The target is the bacterial thiamine biosynthesis protein ThiS.

Target sequence: MVVNGKEITGFAGKTVAELLNELKLNQTLVVVEINLEIIPKDHYDIRILQETDKVEIVSVVGGG

Starting binder sequence: SRRRERRARRLRARAEDVLERLSRRYGVGYPPAFLRRLEALARRVVEEDDEDDVDAAEARVESYAERLLYAAMGIDPLEALQQ

Structure prediction before any mutation:
């Protein structure tokens, strides 16, 4: 599984919410994309990660 | 190739227009990282299907830009359309 361009192991079968918790990220401050599809925030508890997923976590804080 | 690069730039520009229109409509800014995501999608769409339906490709990148902004705002896209 790739997260922000880096390979990470041990998260297949976990939810997006669990991934964010492990990375200590606040899910209200990010947008999660899997395989170029935006994941709605109310799906973070349901979306199961797969070993082949390409995940992008984008901070919505820090505009300019 | 140059043809794919031009198509990707057009798709990205259309998605950027959607982001900008929604940003102005709702008074919400967005980080530069969003533009990098639009670029990545536009390139992927062109790479996946070079000669497919142009209207479908435009709809895909525009829908993605809408979902990106709404997700950042925490607004359900269906609720936003009903307002």
């Amino acid at each position: 599984m790739v997260v922000n361009g880096k390979e990470i192991t041990g998260f297949a079968g976990k939810t997006v919410a669990e991934l964010l918790n492990e990375l200590k990220l606040n899910q209200t401050l990010v947008v999660v994309e899997i395989n170029l599809e935006i994941i709605p925030k109310d799906h973070y508890d349901i979306r199961i990660l797969q070993e082949t997923d390409k995940v992008e976590i984008v901070s919505v804080v820090g505009g300019g | 190739s140059r043809r794919r690069e031009r198509r990707a730039r057009r798709l990205r520009a259309r998605a950027e227009d959607v982001l900008e229109r929604l940003s102005r409509r709702y008074g919400v800014g967005y980080p530069p990282a969003f533009l990098r995501r639009l670029e990545a999608l536009a390139r992927r769409v062109v790479e996946e299907d070079d000669e497919d339906d142009v209207d479908a490709a435009e709809a895909r990148v525009e829908s993605y830009a809408e979902r990106l902004l709404y997700a950042a705002m925490g607004i359900d896209p269906l609720e936003a359309l009903q307002q």

Every structure and binding effect described here is predicted by computation rather than measured.

## Variant 1

Changing the binder's tyrosine 64 to arginine and alanine 71 to phenylalanine, both in helix 3, gives a far poorer predicted binder. In the starting design, Tyr64 hydrogen-bonds to target Glu33 and rests against Ile38, while Ala71 meets target Val31. The variant cannot be placed reliably; losing the ring or crowding Val31 could be responsible.

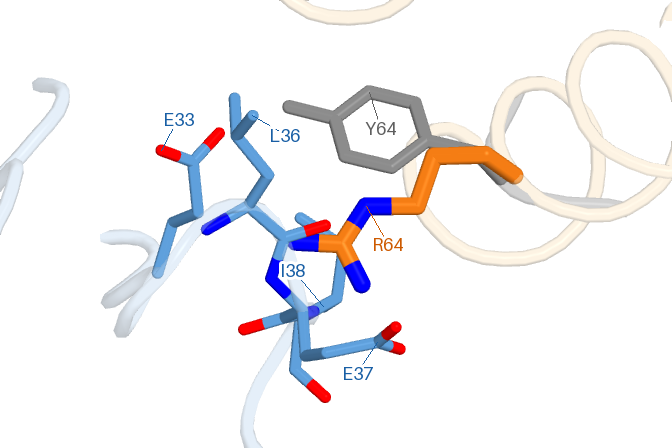
Tyrosine 64 to arginine, overlaid on the earlier pose, with the old side chain gray, the new orange, and target Glu33, Leu36, Glu37 and Ile38 blue. Here and below, any dashes link polar atoms that lie close in one sampled model; the text goes by what most predictions agree on, which may be fewer bonds.

## Variant 2

Tyrosine 64 to aspartate with arginine 67 to glutamate is expected to hurt greatly. Both original side chains lie against target Ile38, and no dependable complex emerges without them. The new acids may be repelled by target Glu33 and Glu37.

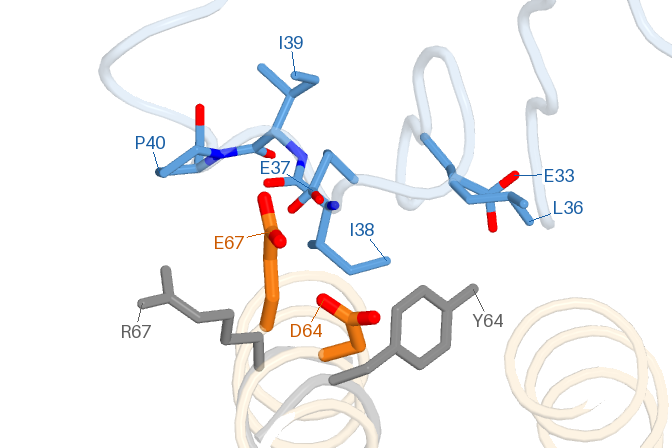
Tyrosine 64 to aspartate and arginine 67 to glutamate, overlaid on the earlier pose near target Glu33, Glu37 and Ile38.

## Variant 3

With tyrosine 64 to phenylalanine and alanine 72 to methionine, the design is more likely to bind, by the model. Phe64 gives up the hydrogen bond but still touches target Glu33 and Ile38, and adds Leu36. Met72, also in helix 3, offers target Val60 a larger nonpolar side chain. Better hydrophobic burial at either site could explain the gain. This variant becomes the incumbent.

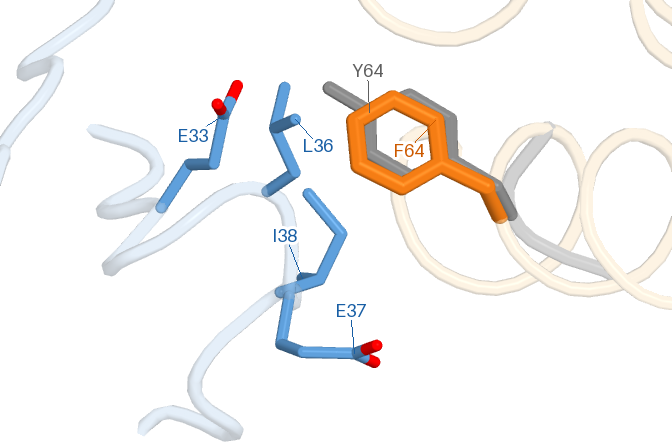
Tyrosine 64 to phenylalanine beside target Glu33, Leu36 and Ile38.

## Variant 4

Arginine 67 to aspartate and leucine 68 to methionine make a better predicted binder, and both are kept. These helix 3 neighbors touch target Ile38 before and after, so the contacts do not explain the improvement.

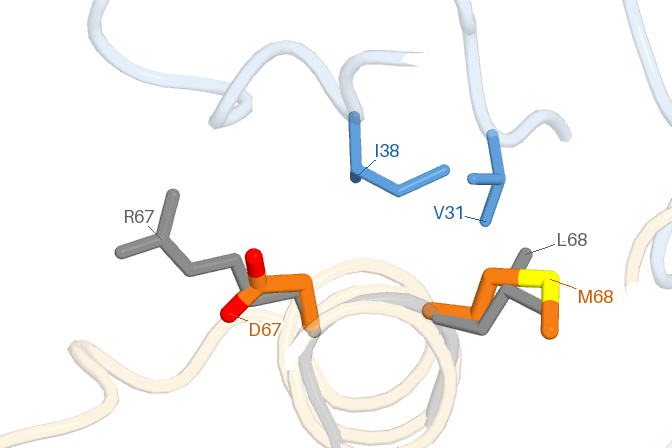
Arginine 67 to aspartate and leucine 68 to methionine beside target Val31 and Ile38.

## Variant 5

Phenylalanine 64 to tyrosine, paired with alanine 71 to glutamate, is expected to hurt. Tyr64 regains its hydrogen bond to target Glu33. Glu71 reaches beyond target Val31 to Ile38 and Pro40, and hydrogen-bonds to the backbone of target Lys41. The added bonds may not repay the cost of stripping water from polar groups.

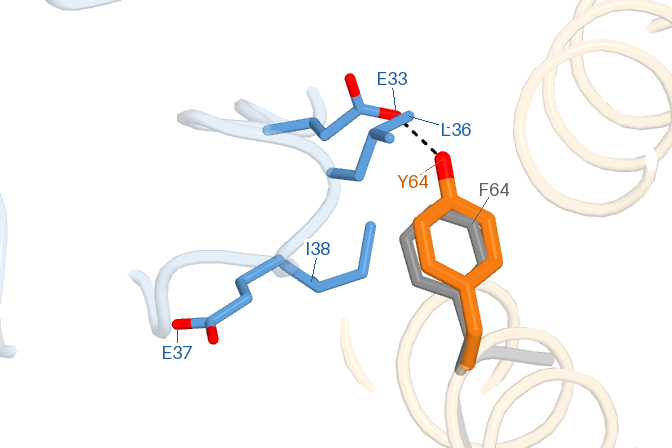
Phenylalanine 64 to tyrosine beside target Glu33, Leu36 and Ile38.

## Variant 6

Leucine 41 to lysine in helix 2 and aspartate 76 to threonine in a loop are together expected to help. Binder Lys41 keeps leucine's contact with target Leu36, adding a hydrogen bond to that residue's backbone and a salt bridge to target Glu37. Thr76 only grazes target Asp42, where aspartate had no lasting contact. Lysine's nonpolar stem and charged tip offer a plausible explanation, though removing an acid near Asp42 could also contribute. Both edits join the incumbent.

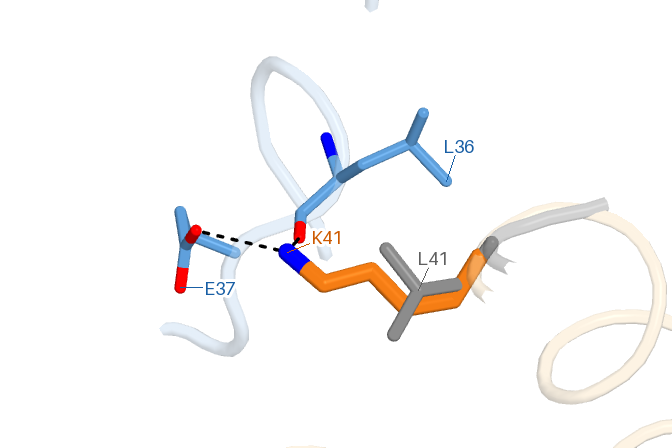
Leucine 41 to lysine beside target Leu36 and Glu37.

## Variant 7

Glutamate 16 to arginine in helix 1 and alanine 40 to valine in helix 2 leave predicted binding about unchanged. Position 16 stays off the interface. Val40 settles against target Leu36, which alanine only brushed, but binder Lys41 loses its packing there, perhaps an even trade. Neither edit is kept.

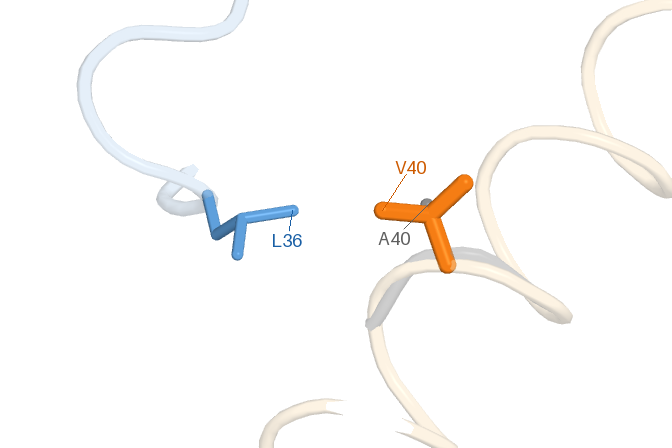
Alanine 40 to valine beside target Leu36.

## Variant 8

After phenylalanine 64 to leucine and glycine 74 to valine, the design is much less likely to bind, by the model. The incumbent's Phe64 spans target Glu33, Leu36, Glu37 and Ile38, while loop residue Gly74 skims target Lys41. The variant's placement is uncertain. Leucine may cover less than the ring, or valine may strain the loop.

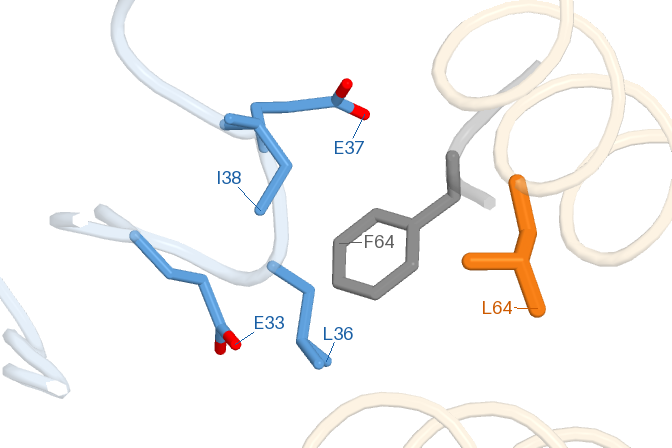
Phenylalanine 64 to leucine, overlaid on the earlier pose near target Glu33, Leu36 and Ile38.

## Variant 9

Methionine 72 to valine with threonine 76 to arginine yields a poorer predicted binder. Val72 still meets target Val60, Arg76 loses the faint contact with target Asp42, and binder Pro31 gains one with target Val58. Short, branched valine may fit less well than methionine, but its effect is not isolated.

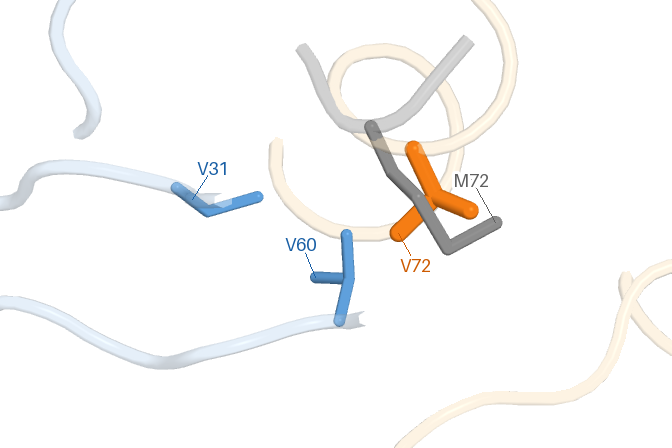
Methionine 72 to valine beside target Val31 and Val60.

## Variant 10

Changing phenylalanine 64 to threonine and alanine 71 to aspartate is expected to hurt severely, and no convincing complex results. Threonine probably cannot replace the ring across target Leu36 and Ile38, and aspartate would put a charge against nonpolar target Val31.

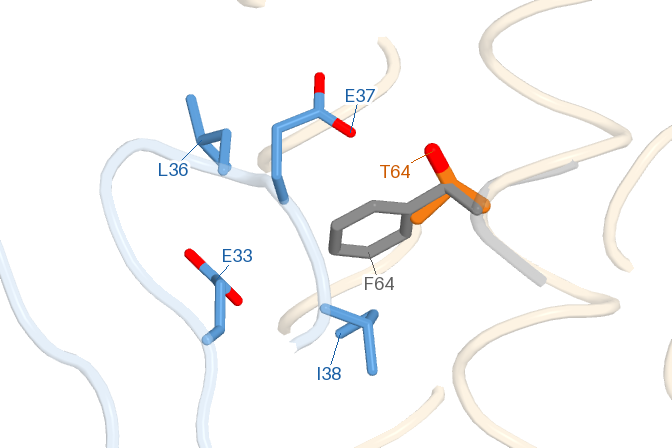
Phenylalanine 64 to threonine, overlaid on the earlier pose near target Leu36 and Ile38.

## Variant 11

Alanine 33 to serine in helix 2 and methionine 72 to leucine make the design less likely to bind, by the model. Position 33 still just brushes target Val58, and position 72 still meets target Val60. The contacts leave the decline unexplained, though it fits a preference for flexible methionine.

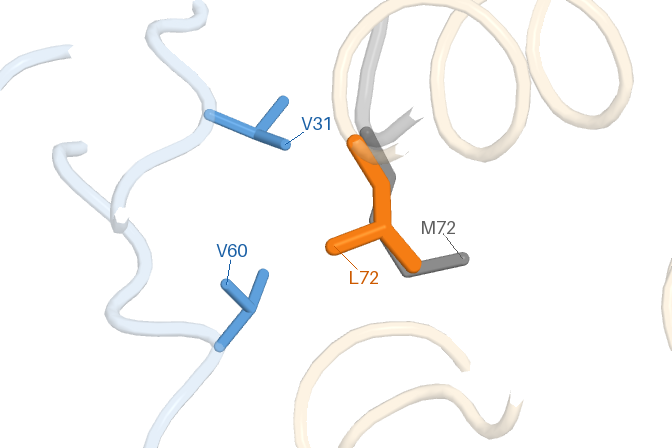
Methionine 72 to leucine beside target Val31 and Val60.

## Variant 12

Arginine 37 to serine and alanine 40 to tyrosine, both in helix 2, produce a far poorer predicted binder with no reliable placement. The incumbent's Arg37 forms a salt bridge with target Glu33 and lies against Glu56. Serine cannot supply that charge, and tyrosine may crowd target Leu36.

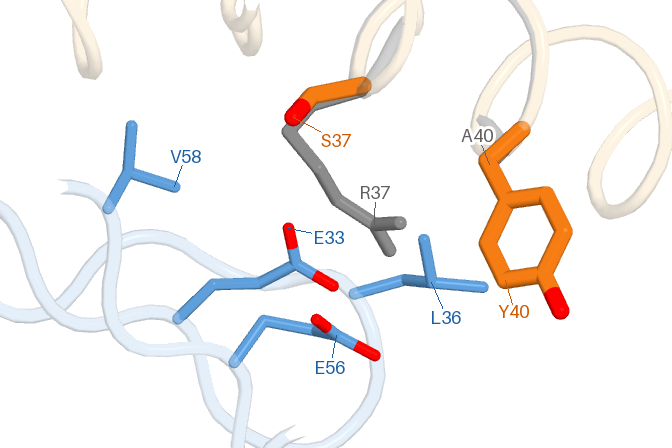
Arginine 37 to serine and alanine 40 to tyrosine, overlaid on the earlier pose near target Glu33, Leu36 and Glu56.

## Variant 13

Combining lysine 41 to phenylalanine with phenylalanine 64 to tyrosine is expected to hurt greatly. Phe41 still touches target Leu36 but loses the backbone hydrogen bond and the salt bridge to Glu37. Tyr64 bonds to target Glu33 while giving up Leu36 and Glu37. Both edits thus remove contacts with the same target loop, which may explain the size of the drop.

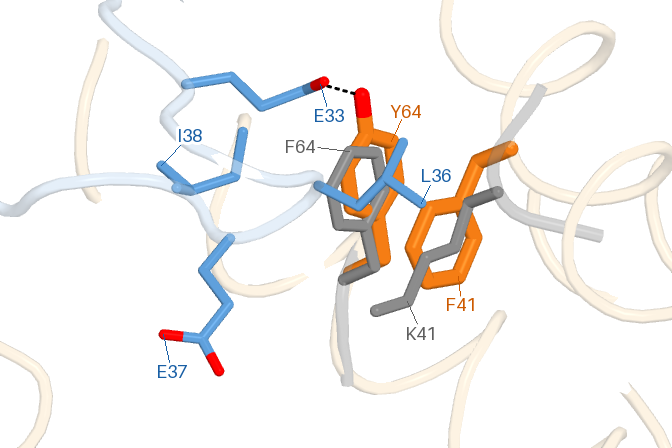
Lysine 41 to phenylalanine and phenylalanine 64 to tyrosine beside target Glu33, Leu36 and Glu37.

## Variant 14

With glycine 29 to serine and methionine 68 to leucine, the design is about as likely to bind, by the model, and the incumbent stays. Loop position 29 makes no lasting target contact, and either side chain at 68 reaches target Ile38. This hints, without proving, that Asp67 mattered more in variant 4.

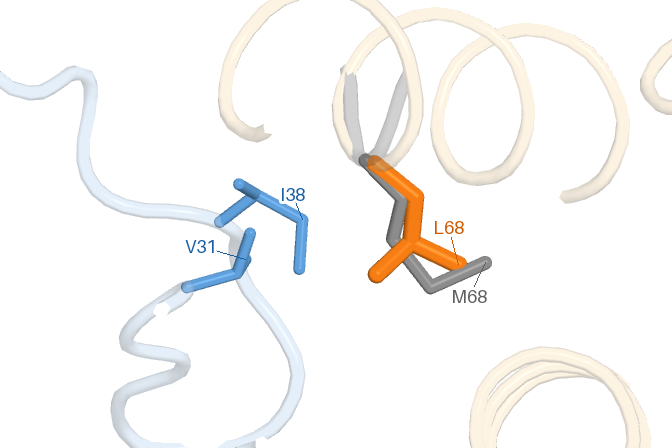
Methionine 68 to leucine beside target Val31 and Ile38.

## Variant 15

Phenylalanine 64 to alanine plus aspartate 67 to glutamate gives a much poorer predicted binder. Both original residues touch target Ile38, and the variant's contacts are uncertain. Removing the ring seems a larger disturbance than lengthening the acid, although both variants containing Glu67 fare badly.

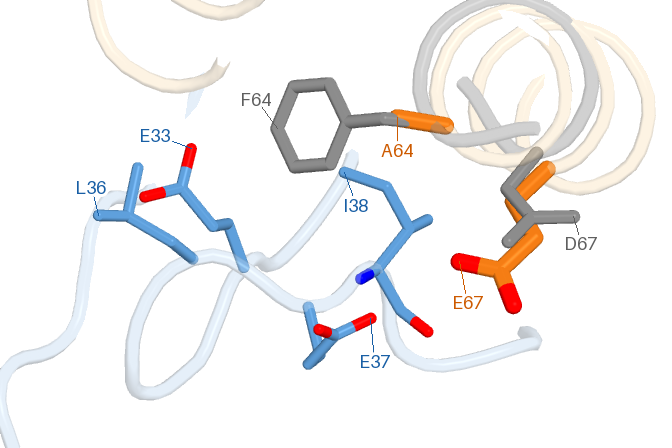
Phenylalanine 64 to alanine and aspartate 67 to glutamate, overlaid on the earlier pose near target Leu36 and Ile38.

## Variant 16

Lysine 41 to tryptophan and alanine 71 to isoleucine leave the design far less likely to bind, by the model, with no trustworthy arrangement. Tryptophan cannot reproduce lysine's salt bridge to target Glu37, and isoleucine may be too bulky where alanine meets target Val31.

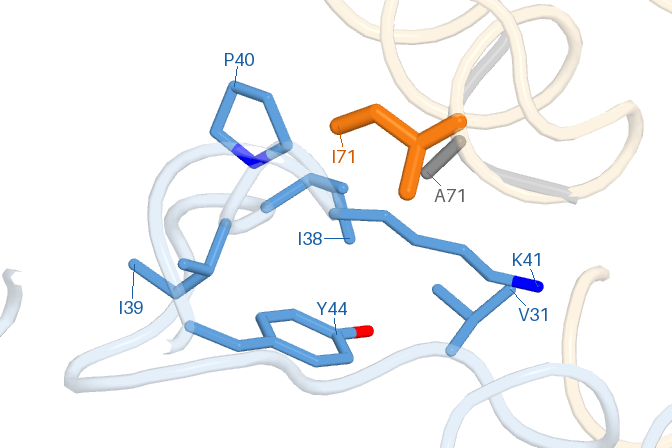
Alanine 71 to isoleucine, overlaid on the earlier pose near target Val31, Ile38 and Pro40.

## Variant 17

Arginine 37 to tyrosine, with proline 77 to aspartate in helix 4, is expected to hurt badly. The complex is again uncertain when the salt bridge to target Glu33 is removed. Binder Pro77 has no persistent target contact, but replacing it could alter the local fold.

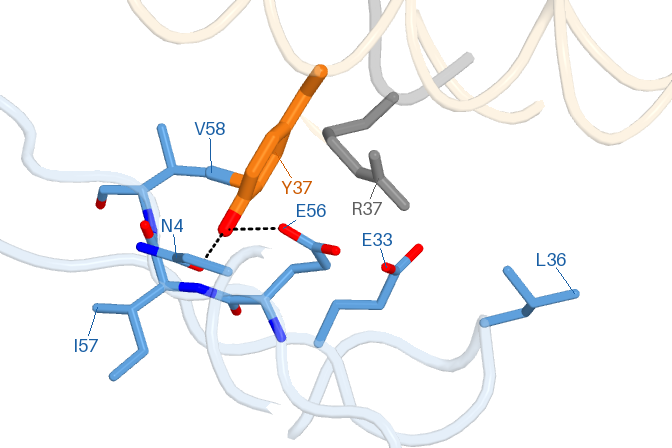
Arginine 37 to tyrosine beside target Glu33, Glu56 and Val58.

## Variant 18

Proline 31 to tyrosine in a loop and phenylalanine 34 to tyrosine in helix 2 make a far poorer predicted binder. Tyr31 keeps proline's contact with target Val60, bonds to its backbone and extends to Val61 and Gly62. Tyr34 retains target Val58 but loses Val31 and Val60. New contacts at the edge apparently cannot offset lost hydrophobic packing.

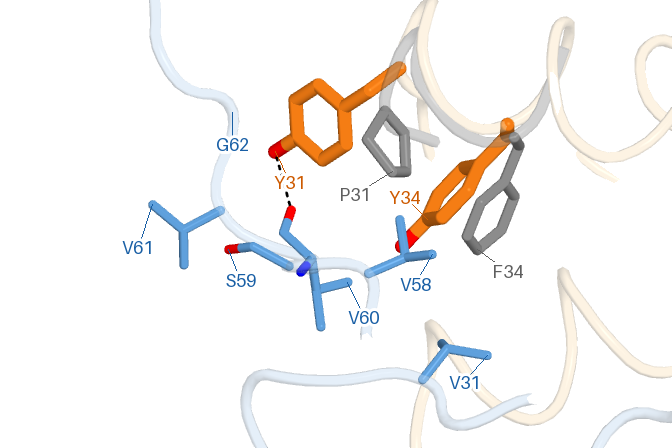
Proline 31 to tyrosine and phenylalanine 34 to tyrosine beside target Val31, Val58 and Val60.

## Variant 19

Changing proline 31 to isoleucine and aspartate 67 to methionine is expected to hurt greatly. The original residues touch target Val60 and Ile38, respectively, and the variant has no dependable placement. Proline may shape the loop, or aspartate's charge may matter, but the contacts cannot decide.

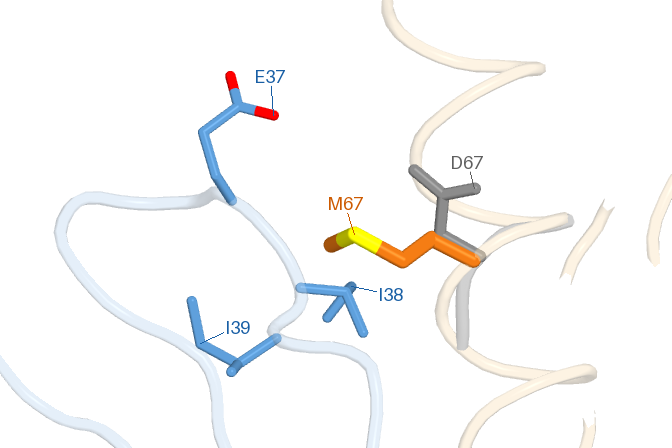
Aspartate 67 to methionine, overlaid on the earlier pose near target Glu37, Ile38 and Ile39.

## What the predictions favor

The best design is variant 6, a far better predicted binder than the start, with a confidently modelled interface. It carries Lys41, Phe64, Asp67, Met68, Met72 and Thr76.

Final binder sequence: SRRRERRARRLRARAEDVLERLSRRYGVGYPPAFLRRLEAKARRVVEEDDEDDVDAAEARVESFAEDMLYAMMGITPLEALQQ

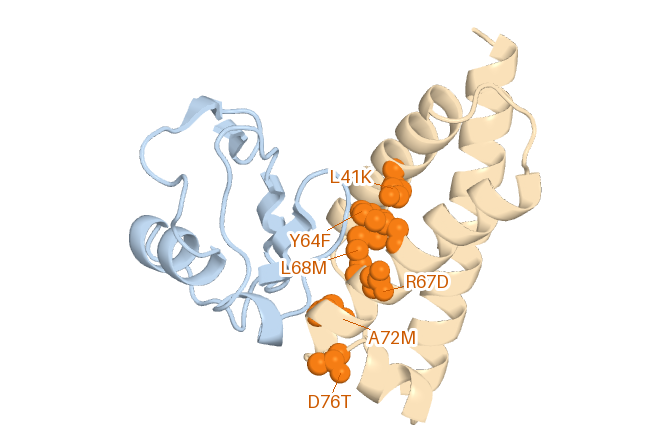
The final complex, with the target pale blue, the binder pale orange and side chains changed from the start as orange spheres.

The predictions favor nonpolar packing from helices 2 and 3, flanked by positive charges. Binder Phe64 covers target Leu36 and Ile38, with methionine or leucine at 68 and aspartate at 67 also meeting Ile38. Binder Phe34 spans target Val31, Val58 and Val60, supported by the binder's Pro31, small Ala71 and flexible Met72. Long basic side chains suit binder positions 37 and 41, where arginine pairs with target Glu33 and lysine with target Glu37.

The predictions disfavor replacing the phenylalanine at 64, adding a hydroxyl at 34, removing either salt bridge, exchanging Pro31 or Met72, and putting bulk or charge at 71. Extra hydrogen bonds alone do not signal a better design. Because every variant pairs two edits, these preferences for single positions remain inferences.